Tuning a minibinder against molybdopterin synthase

The starting design is a helical minibinder of 93 residues, and its target is the catalytic subunit of molybdopterin synthase from Planctomycetota. All structures and binding changes described here are computational predictions, not experimental observations.

Target sequence: MAERWEPVEVQVRDGPLDGARVDSWRPEGAGAVVVFEGIVRSEEDGRPIEGLEYEAYEPMAGRQMERICRELIDRYGLIAMRVAHSRGLVPVGACSFRLWVASAHRKEALQAMDAFIDMLKQDVPIWKRAVRVG

Starting binder sequence: SDEAEENRKLMREFFSALGSAAGPNKREARRRAVELLWEGYEAFLETGEFDPAVFDEIAADFPGDEEARRIIRKMKEKQESGGFEELLRAFDQ

The two are predicted to dock like this:
Amino acid sequence: MAERWEPVEVQVRDGPLDGARVDSWRPEGAGAVVVFEGIVRSEEDGRPIEGLEYEAYEPMAGRQMERICRELIDRYGLIAMRVAHSRGLVPVGACSFRLWVASAHRKEALQAMDAFIDMLKQDVPIWKRAVRVG
Amino acid sequence: SDEAEENRKLMREFFSALGSAAGPNKREARRRAVELLWEGYEAFLETGEFDPAVFDEIAADFPGDEEARRIIRKMKEKQESGGFEELLRAFDQ
Repeated sequence: MAERWEPVEVQVRDGPLDGARVDSWRPEGAGAVVVFEGIVRSEEDGRPIEGLEYEAYEPMAGRQMERICRELIDRYGLIAMRVAHSRGLVPVGACSFRLWVASAHRKEALQAMDAFIDMLKQDVPIWKRAVRVG
Repeated sequence: SDEAEENRKLMREFFSALGSAAGPNKREARRRAVELLWEGYEAFLETGEFDPAVFDEIAADFPGDEEARRIIRKMKEKQESGGFEELLRAFDQ
């Protein structure tokens, strides 16, 4: 254990992310901490679903998310980013993705959050499929 | 640079094609494609060469998917000119 906190933390976990999203993660110098949660909704493409199953292929998925974090920290002058993404089955109502961004001010954190989500969909080998009601 | 941006765009097209693949074995084909790409990257770190024939192995798992096969061929052709080595190094920074 080298440091108390790191500028980039990425985790891929089997199953839904737990409800312990409330924490006191506040990197030194942060004037804003923004948290985004991706919650599985009860329908996709107008049809009811029971959940989403995520394919996430490690080690590449984690490495690509780390690269994106480093790029955005540099681009926007952020302080730190933390990412958690599910692999496997995530039922309706559960969290499959959580993104924390810490920065001096809110604007760059919000911009980086939006950019991360776009780059995640484009650059990371994570795919999802609906688990249909049956 | 413009070349680095082109390589990132082609990688995005590749992942998009994997995600859009059709066929009964598409999930296994995607898994194996990412596995082969990662193994090629590891070999590149050890030997200094990424063998473009990896893309032939990837394409073999997408029979009848002309769009996926077209993009995989573009990947192979780009690597035959040495174009992806810089992008591959960026996986670690």

The binder meets the target with helices 1, 2 and 5. Its F15, L18, V34, L37, W38 and F91 cover a largely nonpolar patch formed by target Y57, P59, M60, P125 and W127. Salt bridges surround the patch: binder R12 pairs with target D123, binder R27 with target E53 and E55, binder R30 with target E55, and binder D92 with target R63. Each mutant carries substitutions in the best binder so far, called the parent.

Is the L18Y/W38R mutant predicted to bind less or more avidly than the parent?

Result: Far less avidly. In the parent, L18 rests on target W127, and W38 covers target P59, M60 and R63. The mutant cannot be placed reliably. Swapping a broad ring for a positive charge near target R63 may be costly, but either substitution could be responsible.

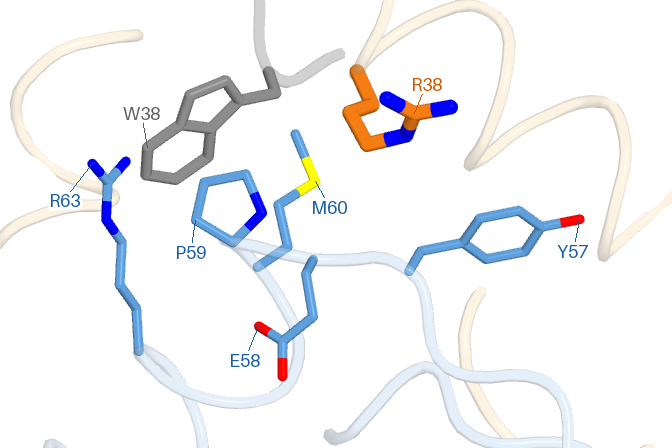
W38R is shown with the old side chain in gray, the new one in orange, and target residues including P59, M60 and R63 in blue. These views use one predicted model apiece and draw its polar contacts as dashes; the description keeps to bonds found in a majority of the models.

Is R12I/D92N an upgrade over the parent for predicted binding?

Result: No, it is a large downgrade. Isoleucine cannot reproduce R12's hydrogen bond to target Q122 or its salt bridge to target D123, and asparagine lacks the charge that pairs D92 with target R63. No dependable pose emerges, so blaming these losses is an inference.

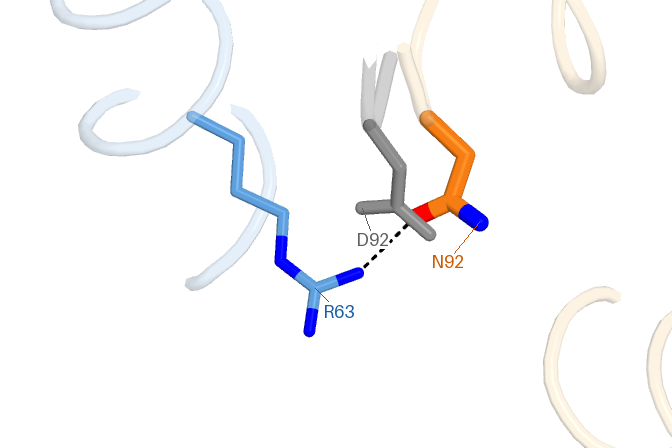
D92N is shown beside target R63.

Is R31F/A90L expected to enhance or reduce affinity?

Result: It is expected to reduce it sharply. F31 keeps the arginine's contact with target Y57 and also lies against target E55, while position 90 only grazes the target before and after. An uncharged ring may suit that acidic neighbor less well than arginine does.

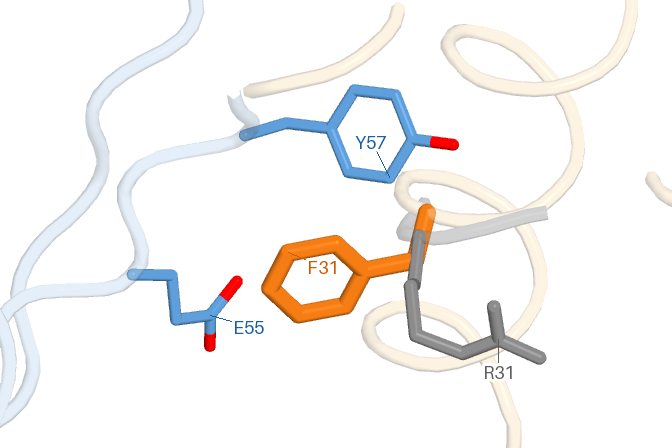
R31F is shown with target E55 and Y57.

What does K78R do to the binder's predicted affinity?

Result: Nothing meaningful. Neither lysine nor arginine makes a lasting target contact from this helix 4 position, and the charge is conserved. The parent keeps K78.

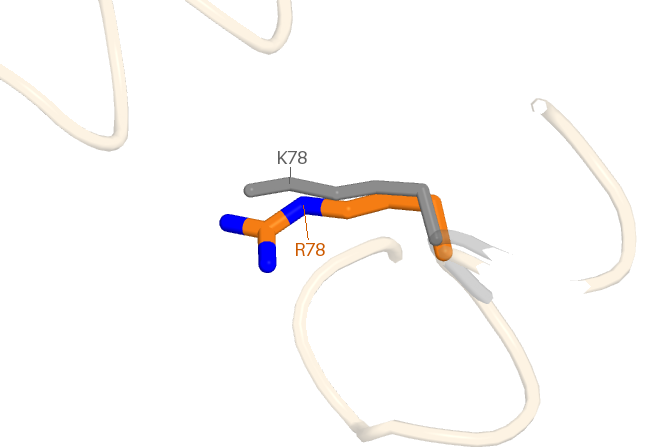
K78R is shown with no target residue close enough to draw.

Should I expect L18F/R27N to leave binding intact, or change it?

Result: Expect a large change for the worse. Position 18 grows bulkier where leucine meets target W127, and position 27 loses the charge that pairs with target E53 and E55. Either might hurt, but the mutant's placement is too uncertain to tell.

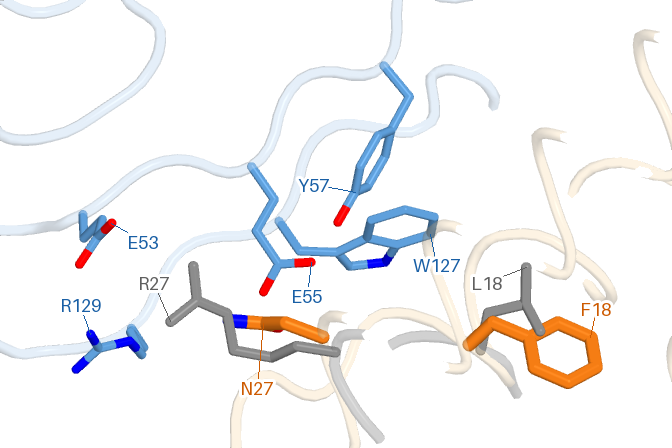
L18F/R27N is laid onto the parent's pose, near target E53, E55 and W127.

Suppose G19E/Y41E were introduced. What would happen to modelled binding?

Result: It would probably weaken greatly. E19 presses on target W127, which glycine only brushes, and position 41 stays at the fringe of target R63. Binder F15 loses its backbone hydrogen bond to target W127, and binder R27 its salt bridge to target E53. A carboxylate crowding the tryptophan may disturb the fit.

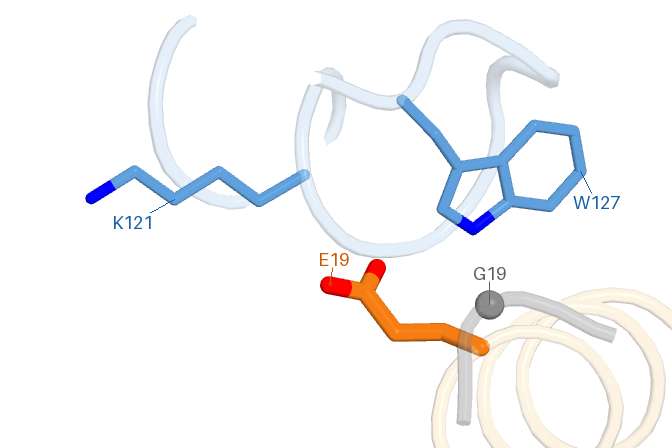
G19E is shown with target K121 and W127.

Does the R31F/Q93D mutant bind less or more avidly in the model?

Result: Far less avidly, and with no trustworthy pose. In the parent, R31 lies on target Y57 and Q93 skims target R70. Both mutants carrying R31F fare badly, which casts suspicion on it without isolating it.

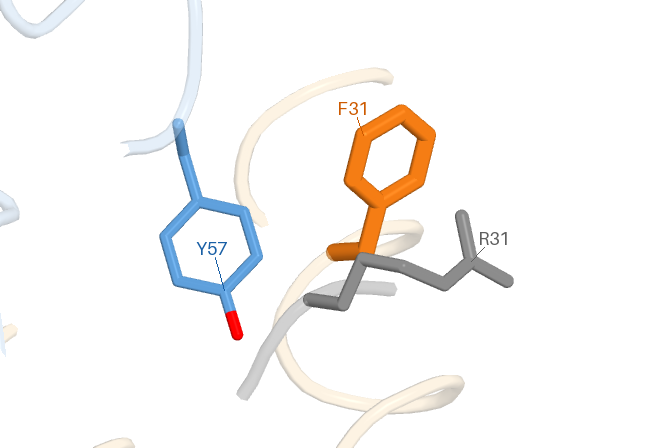
R31F is shown beside target Y57.

Is A90F a predicted upgrade for binding?

Result: Yes, it is an upgrade, and it becomes the parent. Alanine scarcely reaches target R67 and R70, whereas F90 settles against target Q64 and D123 and forms a backbone hydrogen bond with target R67. The ring probably fills spare room beside helix 5, outweighing the loss of binder F15's backbone hydrogen bond to target W127.

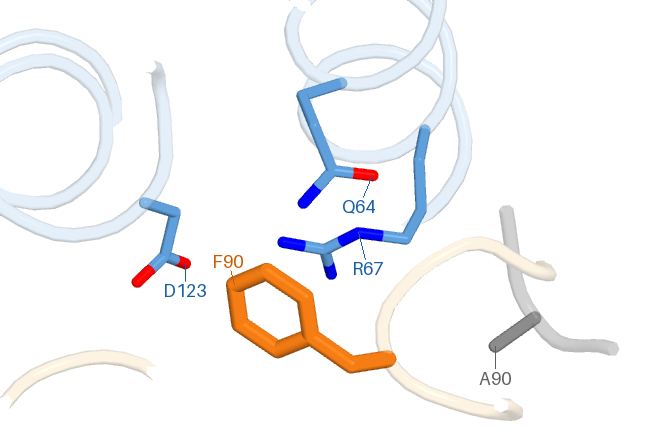
A90F is shown with target Q64, R67 and D123, the old binder laid onto the new pose.

Is L18Y/R31W expected to be affinity-enhancing or affinity-reducing?

Result: Strongly reducing, by prediction. Large rings replace the leucine on target W127 and the arginine on target Y57. They may crowd those aromatic target residues, though no reliable complex is available to confirm it.

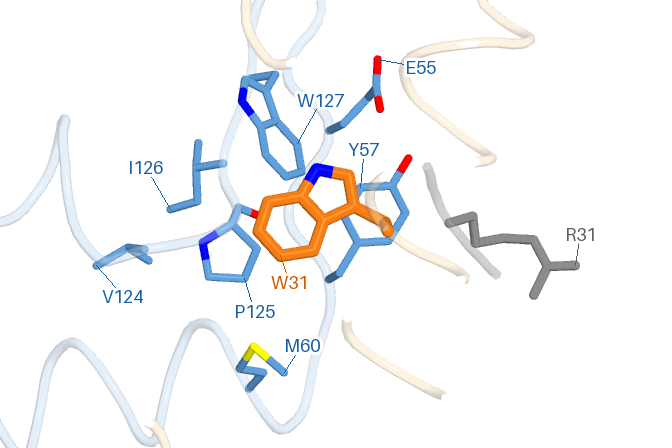
R31W is laid onto the parent's pose, near target E55, Y57 and W127.

What does W38N/F91L do to computed affinity?

Result: It lowers it greatly and leaves the binding pose unresolved. The parent's W38 and F91 both touch target M60, with the tryptophan also reaching target P59 and R63, and the phenylalanine target Q64. Smaller side chains plausibly leave this helix poorly covered.

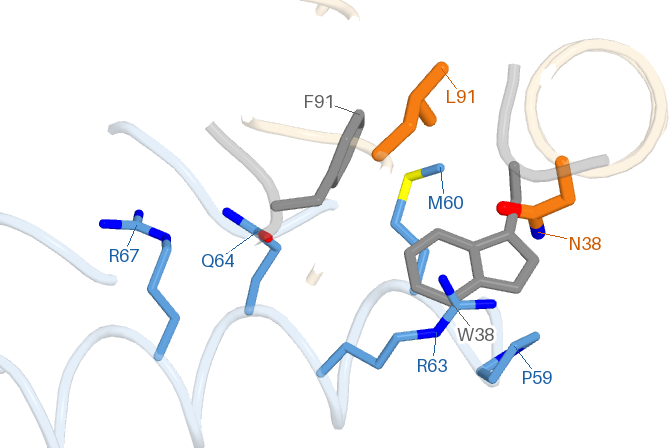
W38N/F91L is shown with target P59, M60, R63, Q64 and R67.

Should I expect L37V/F91R to preserve binding or alter it?

Result: Expect it to change for the worse. V37 still touches target M60, but R91 leaves target M60 and Q64 to lie against the like-charged target R70. Binder F90 trades its backbone hydrogen bond to target R67 for packing. Lost aromatic cover and charge repulsion are likely contributors.

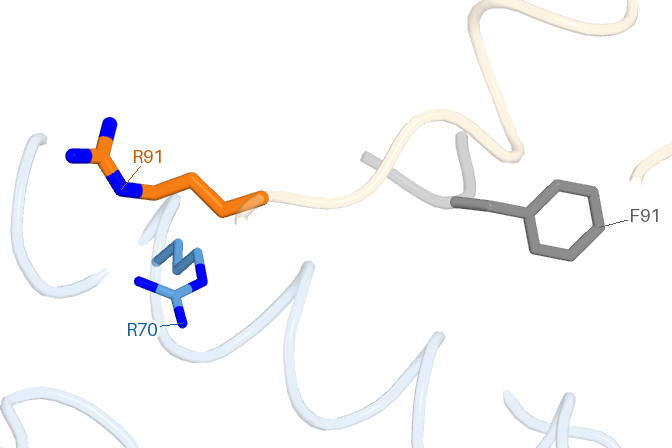
F91R is shown with target R70, the old binder laid onto the new pose.

Suppose the binder carried W38V/F90Q. How would predicted binding respond?

Result: It would probably weaken a great deal. V38 hardly reaches target P59 and M60, and Q90 holds none of the phenylalanine's contacts. Binder R12 loses its hydrogen bond to target Q122 and binder V34 slips off target P125, although binder F15 regains its bond to target W127. Removing both rings seems to loosen the wider interface.

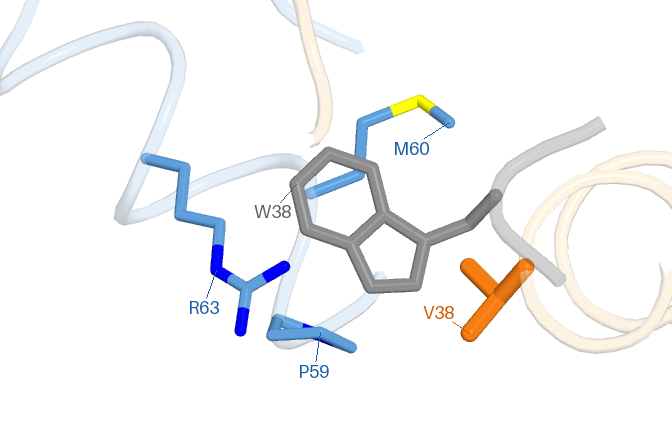
W38V is shown with target P59, M60 and R63.

Is the R8K mutant predicted to bind less or more avidly than the parent?

Result: About equally avidly. R8 sits near the positive target R67, while K8 just brushes target E71. Easing that apparent repulsion brings no clear benefit, so R8 stays.

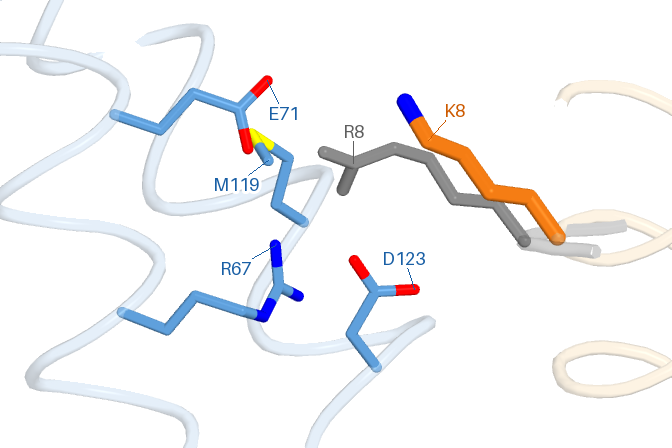
R8K is shown with target R67, E71, M119 and D123.

Is K26A/A68L an upgrade for modelled binding?

Result: Yes, and both substitutions are carried forward. Neither position has a persistent target contact before or after. Binder F15 recovers its backbone hydrogen bond to target W127 but leaves target P125, and binder R30 now lies near the like-charged target R129. These contacts do not readily explain the gain.

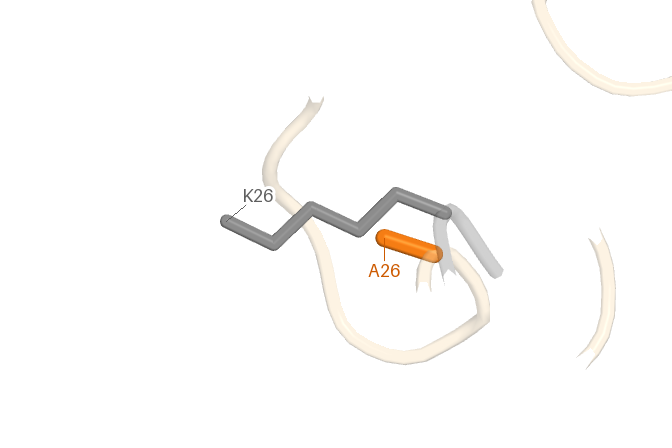
K26A is shown with no target residue within drawing range.

Is R12H/R27M expected to enhance affinity or reduce it?

Result: It is expected to reduce it severely. H12 still touches target Q122 but loses that hydrogen bond, and its link to target D123 changes from a salt bridge to a hydrogen bond. M27 gives up the bridge to target E53 and makes a backbone hydrogen bond with target Y57. Binder F91 also leaves target Q64. Removing positive charges that face acidic residues is a plausible cause.

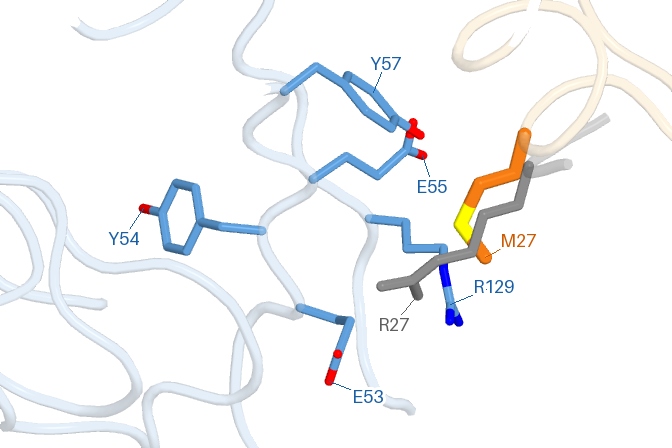
R27M is shown with target E53, E55, Y57 and R129.

What does F15L/F84Y do to predicted affinity?

Result: It raises it, and this mutant becomes the parent. L15 keeps contact with target M60 and D123, leaves target V124, and rests against target W127 in place of the backbone hydrogen bond. Binder L37 comes off target M60, and position 84 makes no lasting target contact either way. Leucine may fit the patch better, but an indirect contribution from Y84 is also possible.

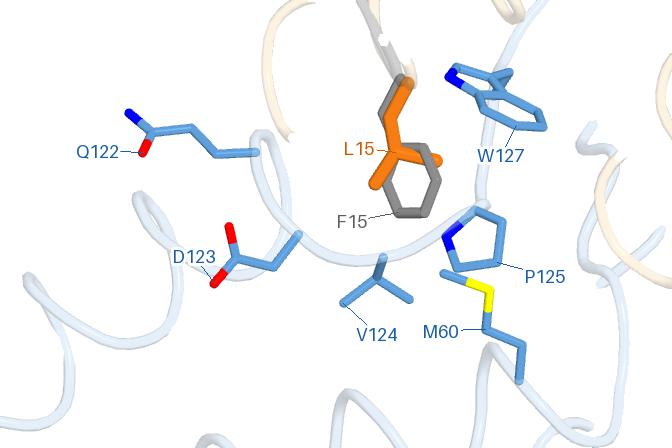
F15L is shown with target M60, D123, V124, P125 and W127.

Should I expect R27N/R30M to leave binding intact?

Result: No, expect it to become far worse. The binder loses its salt bridges to target E53 and E55, along with its F91 contact with target Q64. N27 keeps a backbone hydrogen bond with target Y57, and M30 still lies on target W127. The acidic strand appears to need a positive partner, even with target R129 nearby.

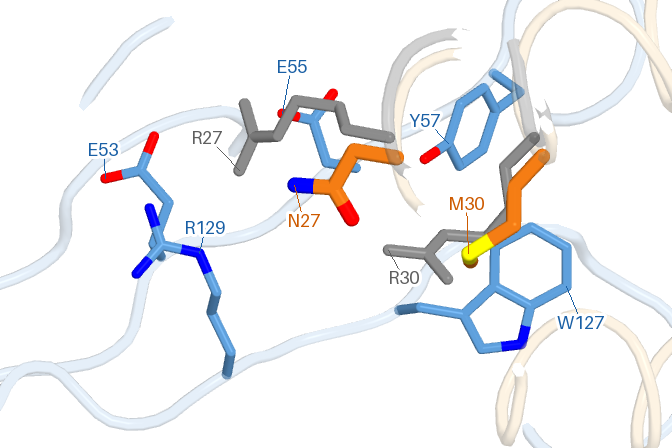
R27N/R30M is shown with target E53, E55, Y57, W127 and R129.

Suppose R30H/F90N were introduced. What would happen to computed binding?

Result: It would probably weaken sharply, and no convincing pose is found. Histidine, shorter and mostly neutral, is unlikely to replace R30's salt bridge to target E55, and asparagine lacks the ring that F90 lays on target D123. Their effects cannot be separated.

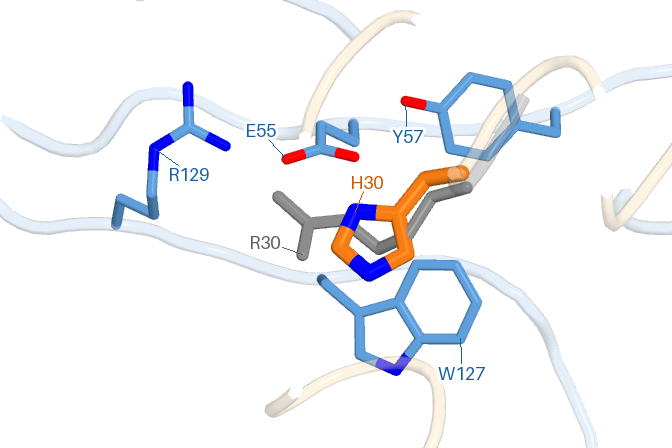
R30H is laid onto the parent's pose, near target E55, Y57, W127 and R129.

Does the R27K mutant bind less or more avidly in the model?

Result: About equally avidly, so R27 stays. Lysine keeps the contact with target E55 and the backbone hydrogen bond with target Y57, but not the salt bridge to target E53. That bridge seems dispensable, at least while the positive charge remains.

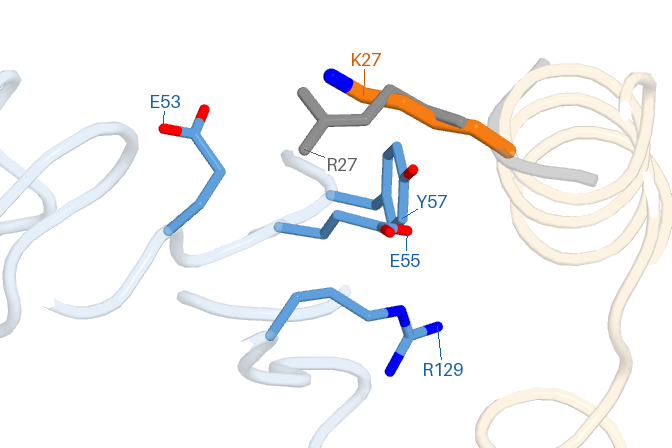
R27K is shown with target E53, E55, Y57 and R129.

The best design is F15L/K26A/A68L/F84Y/A90F. It is predicted to bind far better than the starting design, with a confidently modelled interface.

Final binder sequence: SDEAEENRKLMREFLSALGSAAGPNAREARRRAVELLWEGYEAFLETGEFDPAVFDEIAADFPGDEELRRIIRKMKEKQESGGYEELLRFFDQ

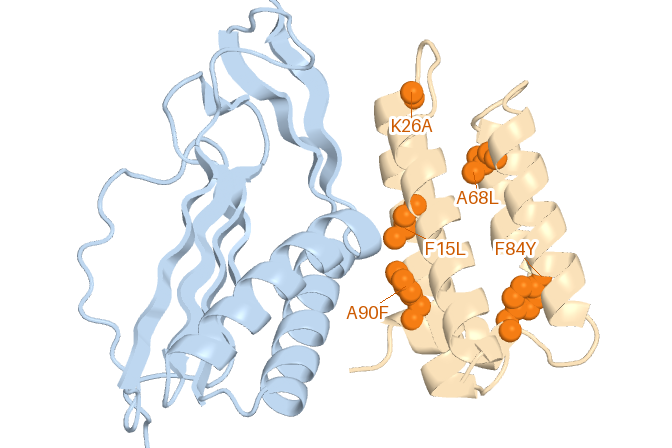
The final complex is shown with the target in pale blue, the binder in pale orange, and side chains that differ from the start as orange spheres.

The predictions favor a nonpolar center, with binder L15, L18 and V34 covering the patch around target M60, P125 and W127. They also favor aromatic side chains beside it: binder W38 and F91 on the target helix bearing M60, and binder F90 against target D123. Phenylalanine at 90 is the only gain traced to a single substitution. Binder A26, L68 and Y84 accompany gains without steady target contacts, and their roles are unresolved.

Around the rim, the predictions favor long, positive side chains: binder R12 facing target Q122 and D123, binder R30 and either arginine or lysine at 27 facing the target's E53 and E55 strand, and binder R31 over target Y57. They disfavor removing those charges, replacing the binder's rings at 38, 90 and 91 with smaller or polar groups, adding rings at 18 or 31, and placing glutamate at 19. Those cautions all come from paired substitutions, so the share of each position remains uncertain.